A lone tyrosine stands among the charged and aliphatic side chains of one helical surface of ZapA, a cell division protein from Pseudomonadota. That surface is the target for an antibody Fv. Every structure and binding effect described here is predicted by computation, not measured.

ZapA sequence: MSNTSLGAELQQLSYSLEILIIKEPDIDRKEQLREKLQKVLNIIRELVDANVLAATQEYTKARESVEQVNAKILVAIQDLAKVAETINNVSKALDILEKLLKAAKP

Starting antibody: VH: EVQLVESGGGLVQPGGSLRLSCAASGFTLSSYFIHWVRQAPGKGLEWVASILPLVDSTSYADSVKGRFTISADTSKNTAYLQMNSLRAEDTAVYYCARKALYGLPPGLGSGLDYWGQGTLVTVSS VL: DIQMTQSPSSLSASVGDRVTITCRASQSILDFLAWYQQKPGKAPKLLIYSADRLESGVPSRFSGSRSGTDFTLTISSLQPEDFATYYCQQSYDSKYTFGQGTKVEIK

Predicted structure:
């Protein structure tokens, strides 16, 4: 298992989402992917502001969730039939990230 | 130092052709969008075309689709805009500009962060 | 295509004034909006990306904000070097579009 940081995983997710948006021909799925990308970018900003601690259970759960999504989105880049499933997986990871942000606020 | 240099502008008759070049230095072109943006004399900015060589993705403004072709030669770190069937309304300064993909170092993505100085294309009889 | 409508088309202001320029998108573009400054005879310069993020090296008197499809560029205290034309630009769609520009003149 990689010991990559949550920040590194989120940067990879942003990159992969943009590639997927470029490749996705369906307008509705493109719009959904853009919404997810915006949320990811906003979460990166909020995590920097919140000074999130890496040693928490919430941090570890979020990092692992994003890591799993990053692996799946690479498959969707090669097989666009997987995009709808990938959007759902990104949404689940975003829910976990929002819980992390709530736990990090004093 | 990131730098973009346009060349190939000039005077051309309507119906003629020109090829513009955008030579990039300080970064590897293949992983960045290159955009062409033009500005007619006394007018605002108009986006023309983009390419992302990494995934062979191109996009064109409706006003130039079918007449202009954007391409890249990654071995020369240079992008090109082939302009055919030129019209008077294509008269403008043509800029090339760079956009990073989101998540690429050093940042989280940005707008058109580096621009060339532009090259003038005049379409006149 | 996504249309970007800027207002005003021009304005005159004094050094030290607070200046506000607005840009309206014809549809939702989320936060995928940038602001550029262009001085006569020069290429545009990126000021703001992602609606409200300040580009490195840009003075803090510049700020951006979003309310729905309305975007605002604010210069909190206008300086003589801020004489320029300002453009908004959406990157939501692969076909980018610019607003028509706002010329800021110093009285």
């Amino acid at each position: 298992m990689s010991n990559t940081s949550l920040g590194a995983e989120l940067q990879q997710l942003s990159y992969s989402l943009e590639i997927l948006i470029i490749k996705e021909p369906d307008i509705d799925r493109k719009e959904q992917l853009r919404e997810k990308l915006q949320k990811v970018l906003n979460i990166i900003r909020e995590l920097v502001d919140a000074n999130v601690l890496a040693a928490t259970q919430e941090y570890t759960k979020a990092r692992e969730s994003v890591e799993q999504v990053n692996a799946k989105i690479l498959v969707a880049i090669q097989d666009l039939a997987k995009v709808a499933e990938t959007i759902n997986n990104v949404s689940k990871a975003l829910d976990i990230l929002e819980k992390l942000l709530k736990a990090a606020k004093p | 130092e990131v730098q973009l240099v346009e060349s190939g502008g000039g005077l051309v008759q309507p119906g003629g052709s020109l090829r513009l070049s955008c030579a990039a230095s300080g970064f590897t072109l293949s992983s960045y969008f290159i955009h062409w943006v033009r500005q007619a004399p006394g007018k605002g900015l108009e986006w023309v075309a983009s390419i992302l060589p990494l995934v062979d993705s191109t996009s064109y403004a409706d006003s130039v689709k079918g007449r202009f072709t954007i391409s890249a030669d990654t071995s020369k770190n240079t992008a090109y805009l082939q302009m055919n069937s030129l019209r008077a309304e294509d008269t403008a300064v043509y800029y090339c500009a760079r956009k990073a993909l989101y998540g690429l170092p050093p940042g989280l993505g940005s707008g058109l962060d580096y621009w060339g100085q532009g090259t003038l294309v005049t379409v006149s009889s | 295509d996504i249309q970007m409508t800027q207002s005003p088309s021009s304005l005159s202001a004094s050094v030290g004034d607070r200046v506000t320029i607005t840009c309206r998108a014809s549809q939702s573009i989320l936060d995928f909006l940038a602001w550029y400054q262009q001085k006569p005879g020069k290429a545009p310069k990126l000021l703001i990306y992602s609606a409200d993020r300040l580009e490195s090296g840009v003075p803090s008197r510049f700020s951006g904000s979003r309310s729905g499809t309305d975007f605002t560029l604010t210069i909190s205290s206008l300086q003589p070097e801020d004489f320029a034309t300002y453009y908004c630009q959406q990157s939501y769609d692969s076909k980018y579009t610019f607003g028509q520009g706002t010329k800021v003149e110093i009285k």

Numbering runs sequentially along each chain. Antibody positions are marked heavy-chain or light-chain, and the residues they contact belong to ZapA.

## Light-chain 31

What does light-chain p.Asp31Tyr do to a residue that rests against Gln38 and shares a backbone hydrogen bond with it?

Predicted affinity decreases, so the starting design remains the running best. The tyrosine keeps both interactions, leaving the drop unexplained by contacts.

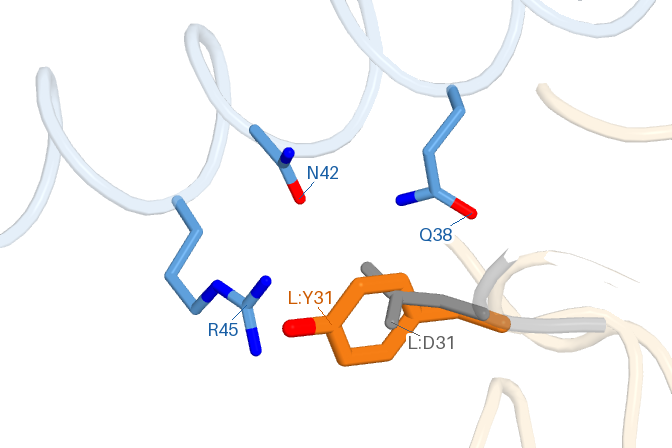
Light-chain p.Asp31Tyr near Gln38, Asn42 and Arg45, with the old side chain gray, the new one orange and ZapA residues blue. Only one of the repeated predictions is pictured each time, with dashes for its possible hydrogen bonds; the description keeps to bonds found in a majority of the models.

## Heavy-chain 54

Heavy-chain Leu54 lies against Tyr15. Does shifting its branch point with p.Leu54Ile matter?

The candidate performs about the same in silico and is not kept. Isoleucine only grazes Tyr15 and Ile19, suggesting that close packing here is dispensable.

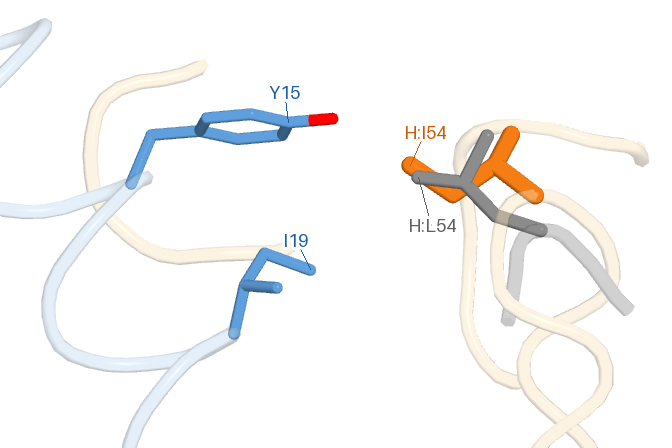
Heavy-chain p.Leu54Ile beside Tyr15 and Ile19.

## Moving tyrosines

Heavy-chain Val55 touches Ile19, and light-chain Asp52 forms a salt bridge with Arg45. Heavy-chain Tyr102 lies across Ser14, Glu18, Leu37 and Leu41, with backbone hydrogen bonds to Tyr15 and Glu18. What follows from heavy-chain p.Val55Tyr and p.Tyr102Ser with light-chain p.Asp52Tyr?

The combination is predicted to destabilize the complex and is dropped. Heavy-chain Tyr55 reaches Ile19 and Ile77, but the Arg45 bridge disappears and heavy-chain Leu101 leaves Ile19. The serine touches Ser14 and hydrogen-bonds to Glu18 while leaving both leucines uncovered, a plausible cost.

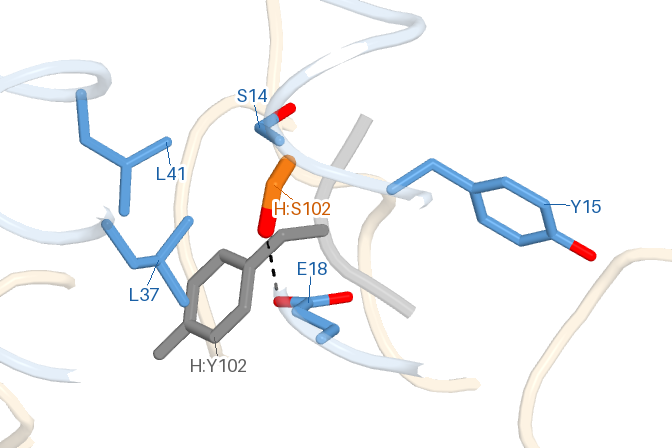
Heavy-chain p.Tyr102Ser among Ser14, Tyr15, Glu18, Leu37 and Leu41.

## Heavy-chain 99

Heavy-chain Lys99 forms a salt bridge with Glu18. How does p.Lys99Arg compare?

Predicted affinity increases, making this the running best. The bridge persists, although the one between light-chain Asp52 and Arg45 is lost. Arginine's flat guanidinium group may pair better with the carboxylate.

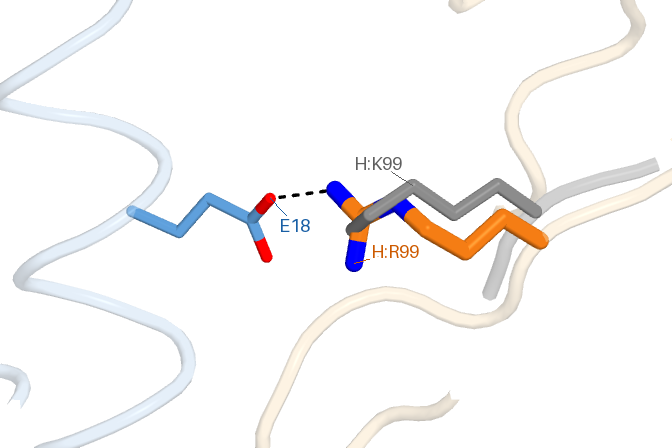
Heavy-chain p.Lys99Arg with Glu18.

## Acids for aromatics

Heavy-chain Ser57 skims Ile22, heavy-chain Tyr102 spans Ser14, Glu18, Leu37 and Leu41, and light-chain Tyr92 leans on Arg34 with a backbone hydrogen bond. How do heavy-chain p.Ser57Tyr and p.Tyr102Glu fare with light-chain p.Tyr92Asp?

This candidate is expected to be a far weaker binder and is discarded. Its placement is too uncertain to read contacts from. An acid beside Glu18 and the leucines seems unfavorable, but no swap is isolated.

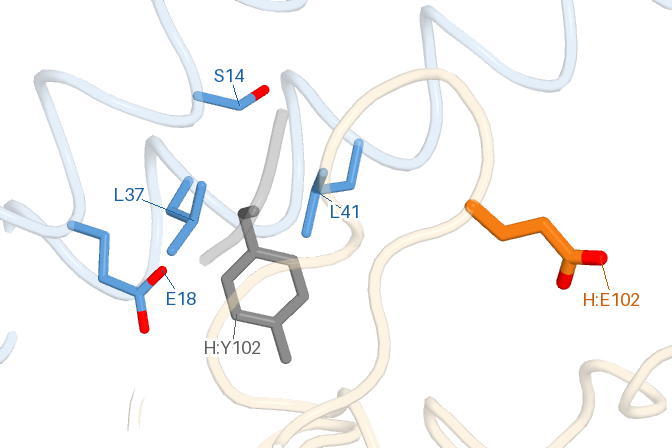
Heavy-chain p.Tyr102Glu, laid onto the earlier pose, with Ser14, Glu18, Leu37 and Leu41.

## A ring at heavy-chain 99

What happens when heavy-chain p.Arg99Tyr replaces Glu18's salt-bridge partner?

It underperforms in silico, and the arginine stays. The antibody adopts a different pose, with the tyrosine making no lasting contact. The charge pair probably helps position the loop.

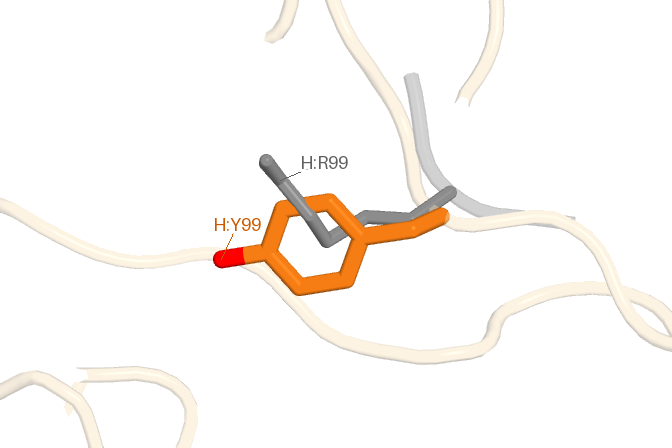
Heavy-chain p.Arg99Tyr, with the old binder laid onto the new pose and no ZapA residue near enough to draw.

## Prolines in CDR-H3

Heavy-chain Leu101 contacts Tyr15 and Glu18, while heavy-chain Gly109 and Ser110 have no regular partners. What comes of p.Leu101Pro, p.Gly109Ser and p.Ser110Pro in that chain?

Together they are predicted to stabilize the complex, and all are carried forward. Of the new residues, only heavy-chain Pro101 engages ZapA, at Tyr15. Heavy-chain Phe33 gains Glu18 and light-chain Asp52 regains Arg45, while heavy-chain Leu104 and Leu108 release Tyr15 and Ile44, respectively. Adding prolines and removing a glycine may stiffen the loop in a useful shape.

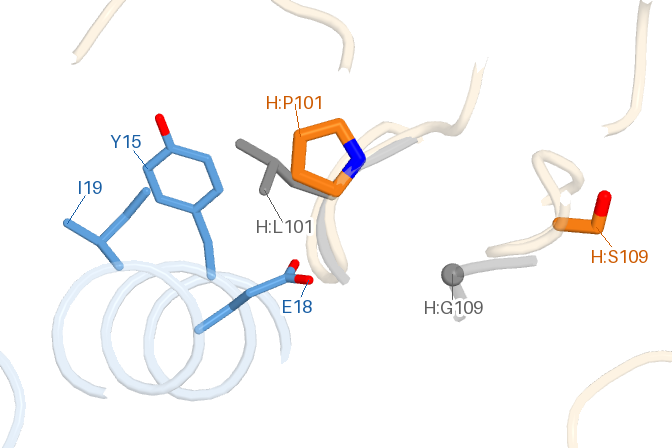
Heavy-chain p.Leu101Pro and p.Gly109Ser, with Tyr15, Glu18 and Ile19.

## Isoleucines in CDR-H2

Heavy-chain Leu54 now just brushes Tyr15, heavy-chain Val55 meets Ile19, and heavy-chain Pro105 lacks a steady partner. What about p.Leu54Ile, p.Val55Ile and p.Pro105Glu in that chain?

The candidate outperforms in silico and becomes the running best. Heavy-chain Ile55 covers both Ile19 and Ile22, and heavy-chain Tyr102 gains a backbone-to-backbone hydrogen bond with Tyr15. The other new side chains add no contacts, so fuller hydrophobic packing is a likely, though unisolated, contributor.

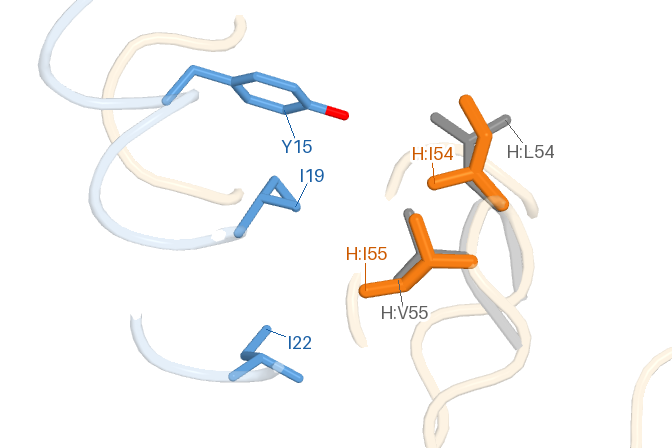
Heavy-chain p.Val55Ile and p.Leu54Ile beside Tyr15, Ile19 and Ile22.

## Around Tyr15 and the arginines

Heavy-chain Pro101 touches Tyr15, light-chain Arg53 lies against the like-charged Arg45, and light-chain Tyr92 engages Arg34. What is the effect of heavy-chain p.Pro101Gln with light-chain p.Arg53Ser and p.Tyr92Trp?

Predicted affinity decreases, and none is kept. Glutamine retains Tyr15, serine scarcely reaches Arg45, and tryptophan holds Arg34 while adding Glu31. Light-chain Leu30 loses Arg34, however. That, or a looser loop without proline, may outweigh the addition.

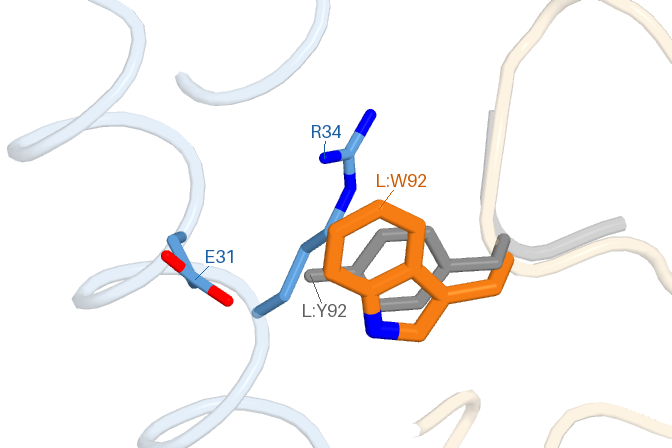
Light-chain p.Tyr92Trp with Glu31 and Arg34.

## Smaller side chains

Heavy-chain Leu52 grazes Ile19 and Ile22, heavy-chain Ile54 grazes Tyr15, and light-chain Tyr92 rests on Arg34. How do heavy-chain p.Leu52Gly and p.Ile54Ser with light-chain p.Tyr92Asn turn out?

They underperform badly in silico and are dropped. Glycine and serine lose touch with ZapA, and asparagine keeps only the backbone hydrogen bond to Arg34. The pose shifts, creating contacts with Gln11, Tyr15 and Arg45 but breaking heavy-chain Tyr102's hydrogen bonds and heavy-chain Ile55's hold on Ile22. Even lightly touching side chains may collectively brace the interface.

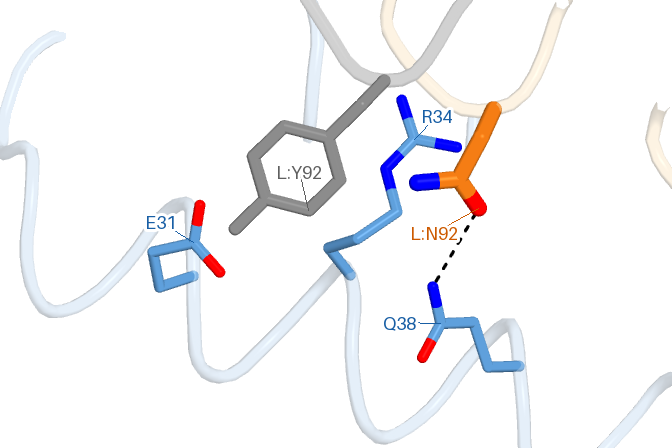
Light-chain p.Tyr92Asn near Glu31, Arg34 and Gln38.

## Larger side chains

Heavy-chain Leu52 skims Ile19 and Ile22, heavy-chain Gly103 skims Gln11, Ser14 and Tyr15, and light-chain Leu30 nestles against Arg34, Glu35 and Gln38. What do heavy-chain p.Leu52Trp and p.Gly103Gln do alongside light-chain p.Leu30His?

Predicted affinity decreases sharply, so the running best stands. Tryptophan spreads over Tyr15, Glu18, Ile19 and Ile22, but glutamine only brushes Gln11 and histidine retains just Gln38. Heavy-chain Tyr102 loses its backbone bond to Tyr15, perhaps because added bulk displaces the loop.

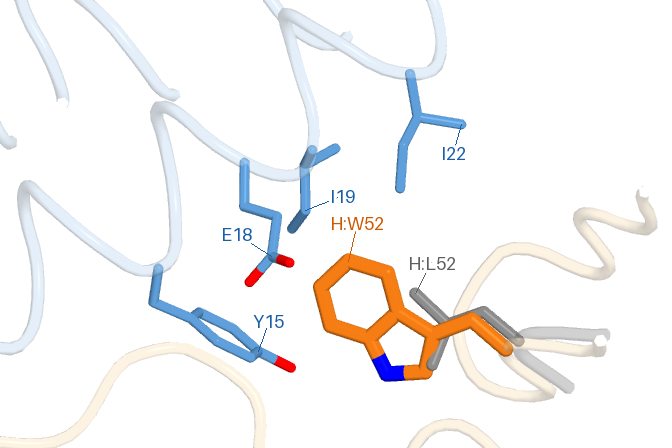
Heavy-chain p.Leu52Trp with Tyr15, Glu18, Ile19 and Ile22.

## Facing Arg45

Light-chain Arg53 sits against Arg45, while heavy-chain Leu112 and light-chain Ser94 have no lasting contacts. Do heavy-chain p.Leu112Met and light-chain p.Arg53Tyr and p.Ser94Asp make a difference?

Predicted affinity is essentially unchanged, and the swaps are not adopted. Tyrosine lies against Arg45, and the other new residues stay unengaged. The like-charge pairing apparently costs little.

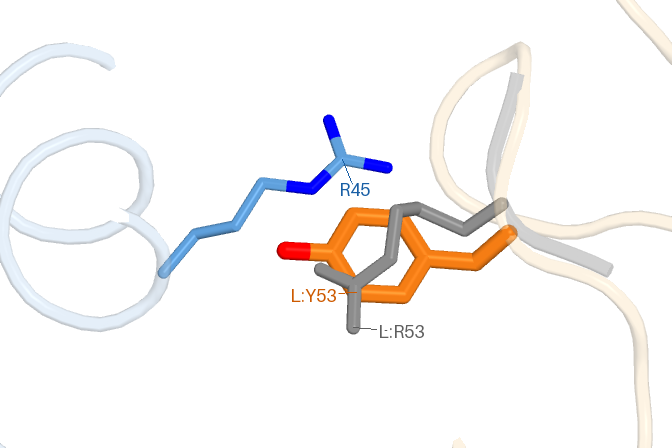
Light-chain p.Arg53Tyr beside Arg45.

## Tyrosines on both chains

Heavy-chain Arg99 bridges to Glu18, light-chain Asp52 bridges to Arg45, and light-chain Leu30 touches Arg34, Glu35 and Gln38. What results from heavy-chain p.Arg99Tyr with light-chain p.Leu30Tyr and p.Asp52Tyr?

The trio is predicted to destabilize the complex severely and is set aside. Both bridges give way to glancing contacts, and light-chain Tyr30 misses Arg34, though heavy-chain Leu104 regains Tyr15. Neutral rings probably cannot substitute for these charges.

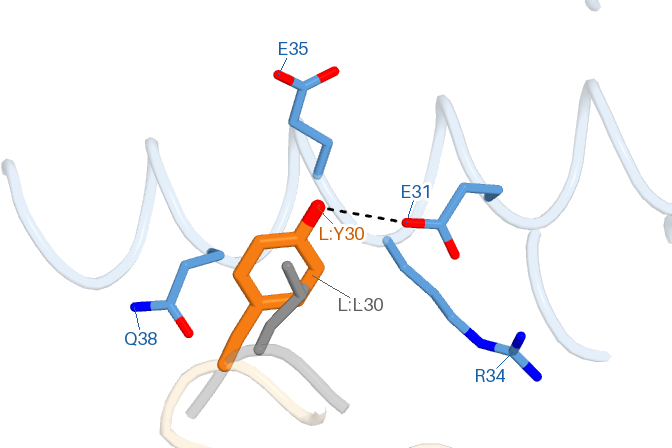
Light-chain p.Leu30Tyr among Glu31, Arg34, Glu35 and Gln38.

## Revisiting earlier residues

Heavy-chain Arg99 pairs with Glu18, heavy-chain Pro101 touches Tyr15, and light-chain Asp31 holds Gln38. What if heavy-chain p.Arg99Lys and p.Pro101Leu join light-chain p.Asp31Asn?

A much weaker binder is expected, and nothing is carried forward. Lysine keeps the bridge, asparagine keeps Gln38, and leucine reaches Tyr15, Glu18 and Ile19, while heavy-chain Phe33 loses Glu18. These contacts hardly explain so large a drop, but it fits the earlier preference for arginine and a proline-containing loop.

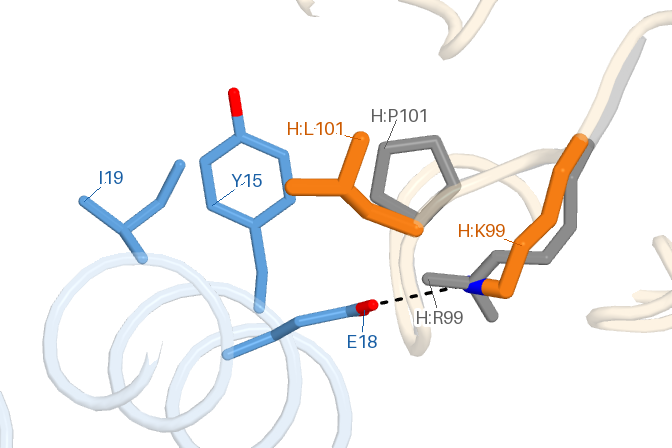
Heavy-chain p.Pro101Leu and p.Arg99Lys with Tyr15, Glu18 and Ile19.

## At the periphery

Heavy-chain Leu108 and Leu112 have no steady partners, and light-chain Arg53 abuts Arg45. How do heavy-chain p.Leu108Ile and p.Leu112Met with light-chain p.Arg53Ser compare?

The candidate roughly matches the running best in silico and does not replace it. The heavy-chain positions remain unengaged, and serine makes only faint contact with Arg45, again suggesting that light-chain 53 is tolerant.

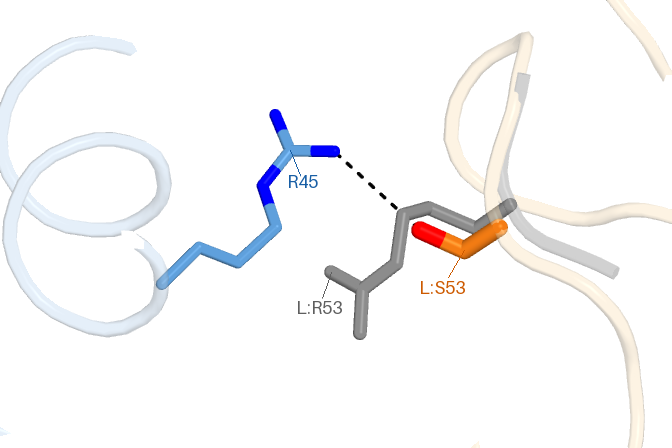
Light-chain p.Arg53Ser beside Arg45.

## Light-chain 93

Light-chain Asp93 forms a salt bridge with Arg34. What does p.Asp93Gly change?

Predicted affinity holds about level, and the aspartate stays. Glycine merely grazes Arg34, so the bridge seems to add little, perhaps because water competes for these charges.

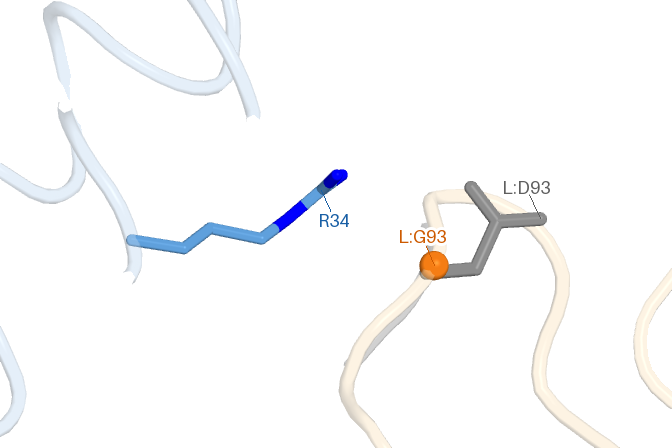
Light-chain p.Asp93Gly beside Arg34.

## What does ZapA want from a binder?

The overall best carries heavy-chain p.Leu54Ile, p.Val55Ile, p.Lys99Arg, p.Leu101Pro, p.Pro105Glu, p.Gly109Ser and p.Ser110Pro, with the light chain unchanged. It has a confidently modelled interface and is expected to be a far stronger binder than the start.

Its sequence: VH: EVQLVESGGGLVQPGGSLRLSCAASGFTLSSYFIHWVRQAPGKGLEWVASILPIIDSTSYADSVKGRFTISADTSKNTAYLQMNSLRAEDTAVYYCARRAPYGLEPGLSPGLDYWGQGTLVTVSS VL: DIQMTQSPSSLSASVGDRVTITCRASQSILDFLAWYQQKPGKAPKLLIYSADRLESGVPSRFSGSRSGTDFTLTISSLQPEDFATYYCQQSYDSKYTFGQGTKVEIK

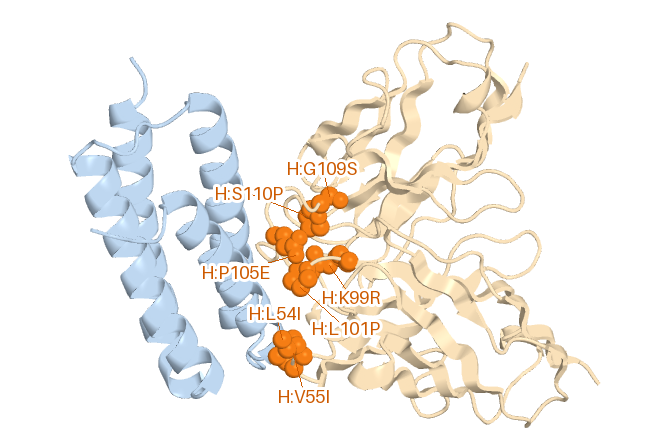
The final complex, with ZapA pale blue, the antibody pale orange and side chains that differ from the start as orange spheres.

The clearest predicted preference is for arginine at heavy-chain 99, paired with Glu18. The predictions also favor heavy-chain Tyr102 across Ser14, Glu18, Leu37 and Leu41, heavy-chain Pro101 against Tyr15, and heavy-chain Ile55 over Ile19 and Ile22, though these were only tested in combinations. Heavy-chain Phe33 adds aromatic packing at Glu18 and Ile22.

The favored light chain sets Leu30 against ZapA's Arg34, Glu35 and Gln38, with light-chain Asp31 at Gln38, light-chain Phe32 on Leu37, light-chain Asp52 opposite Arg45 and light-chain Tyr92 on Arg34. Light-chain 53 and 93 appear permissive.

The predictions disfavor tyrosine at heavy-chain 99 or light-chain 31. They also disfavor combinations that remove the ring at heavy-chain 102, greatly shrink or enlarge heavy-chain 52, or crowd heavy-chain 103, even when new contacts appear.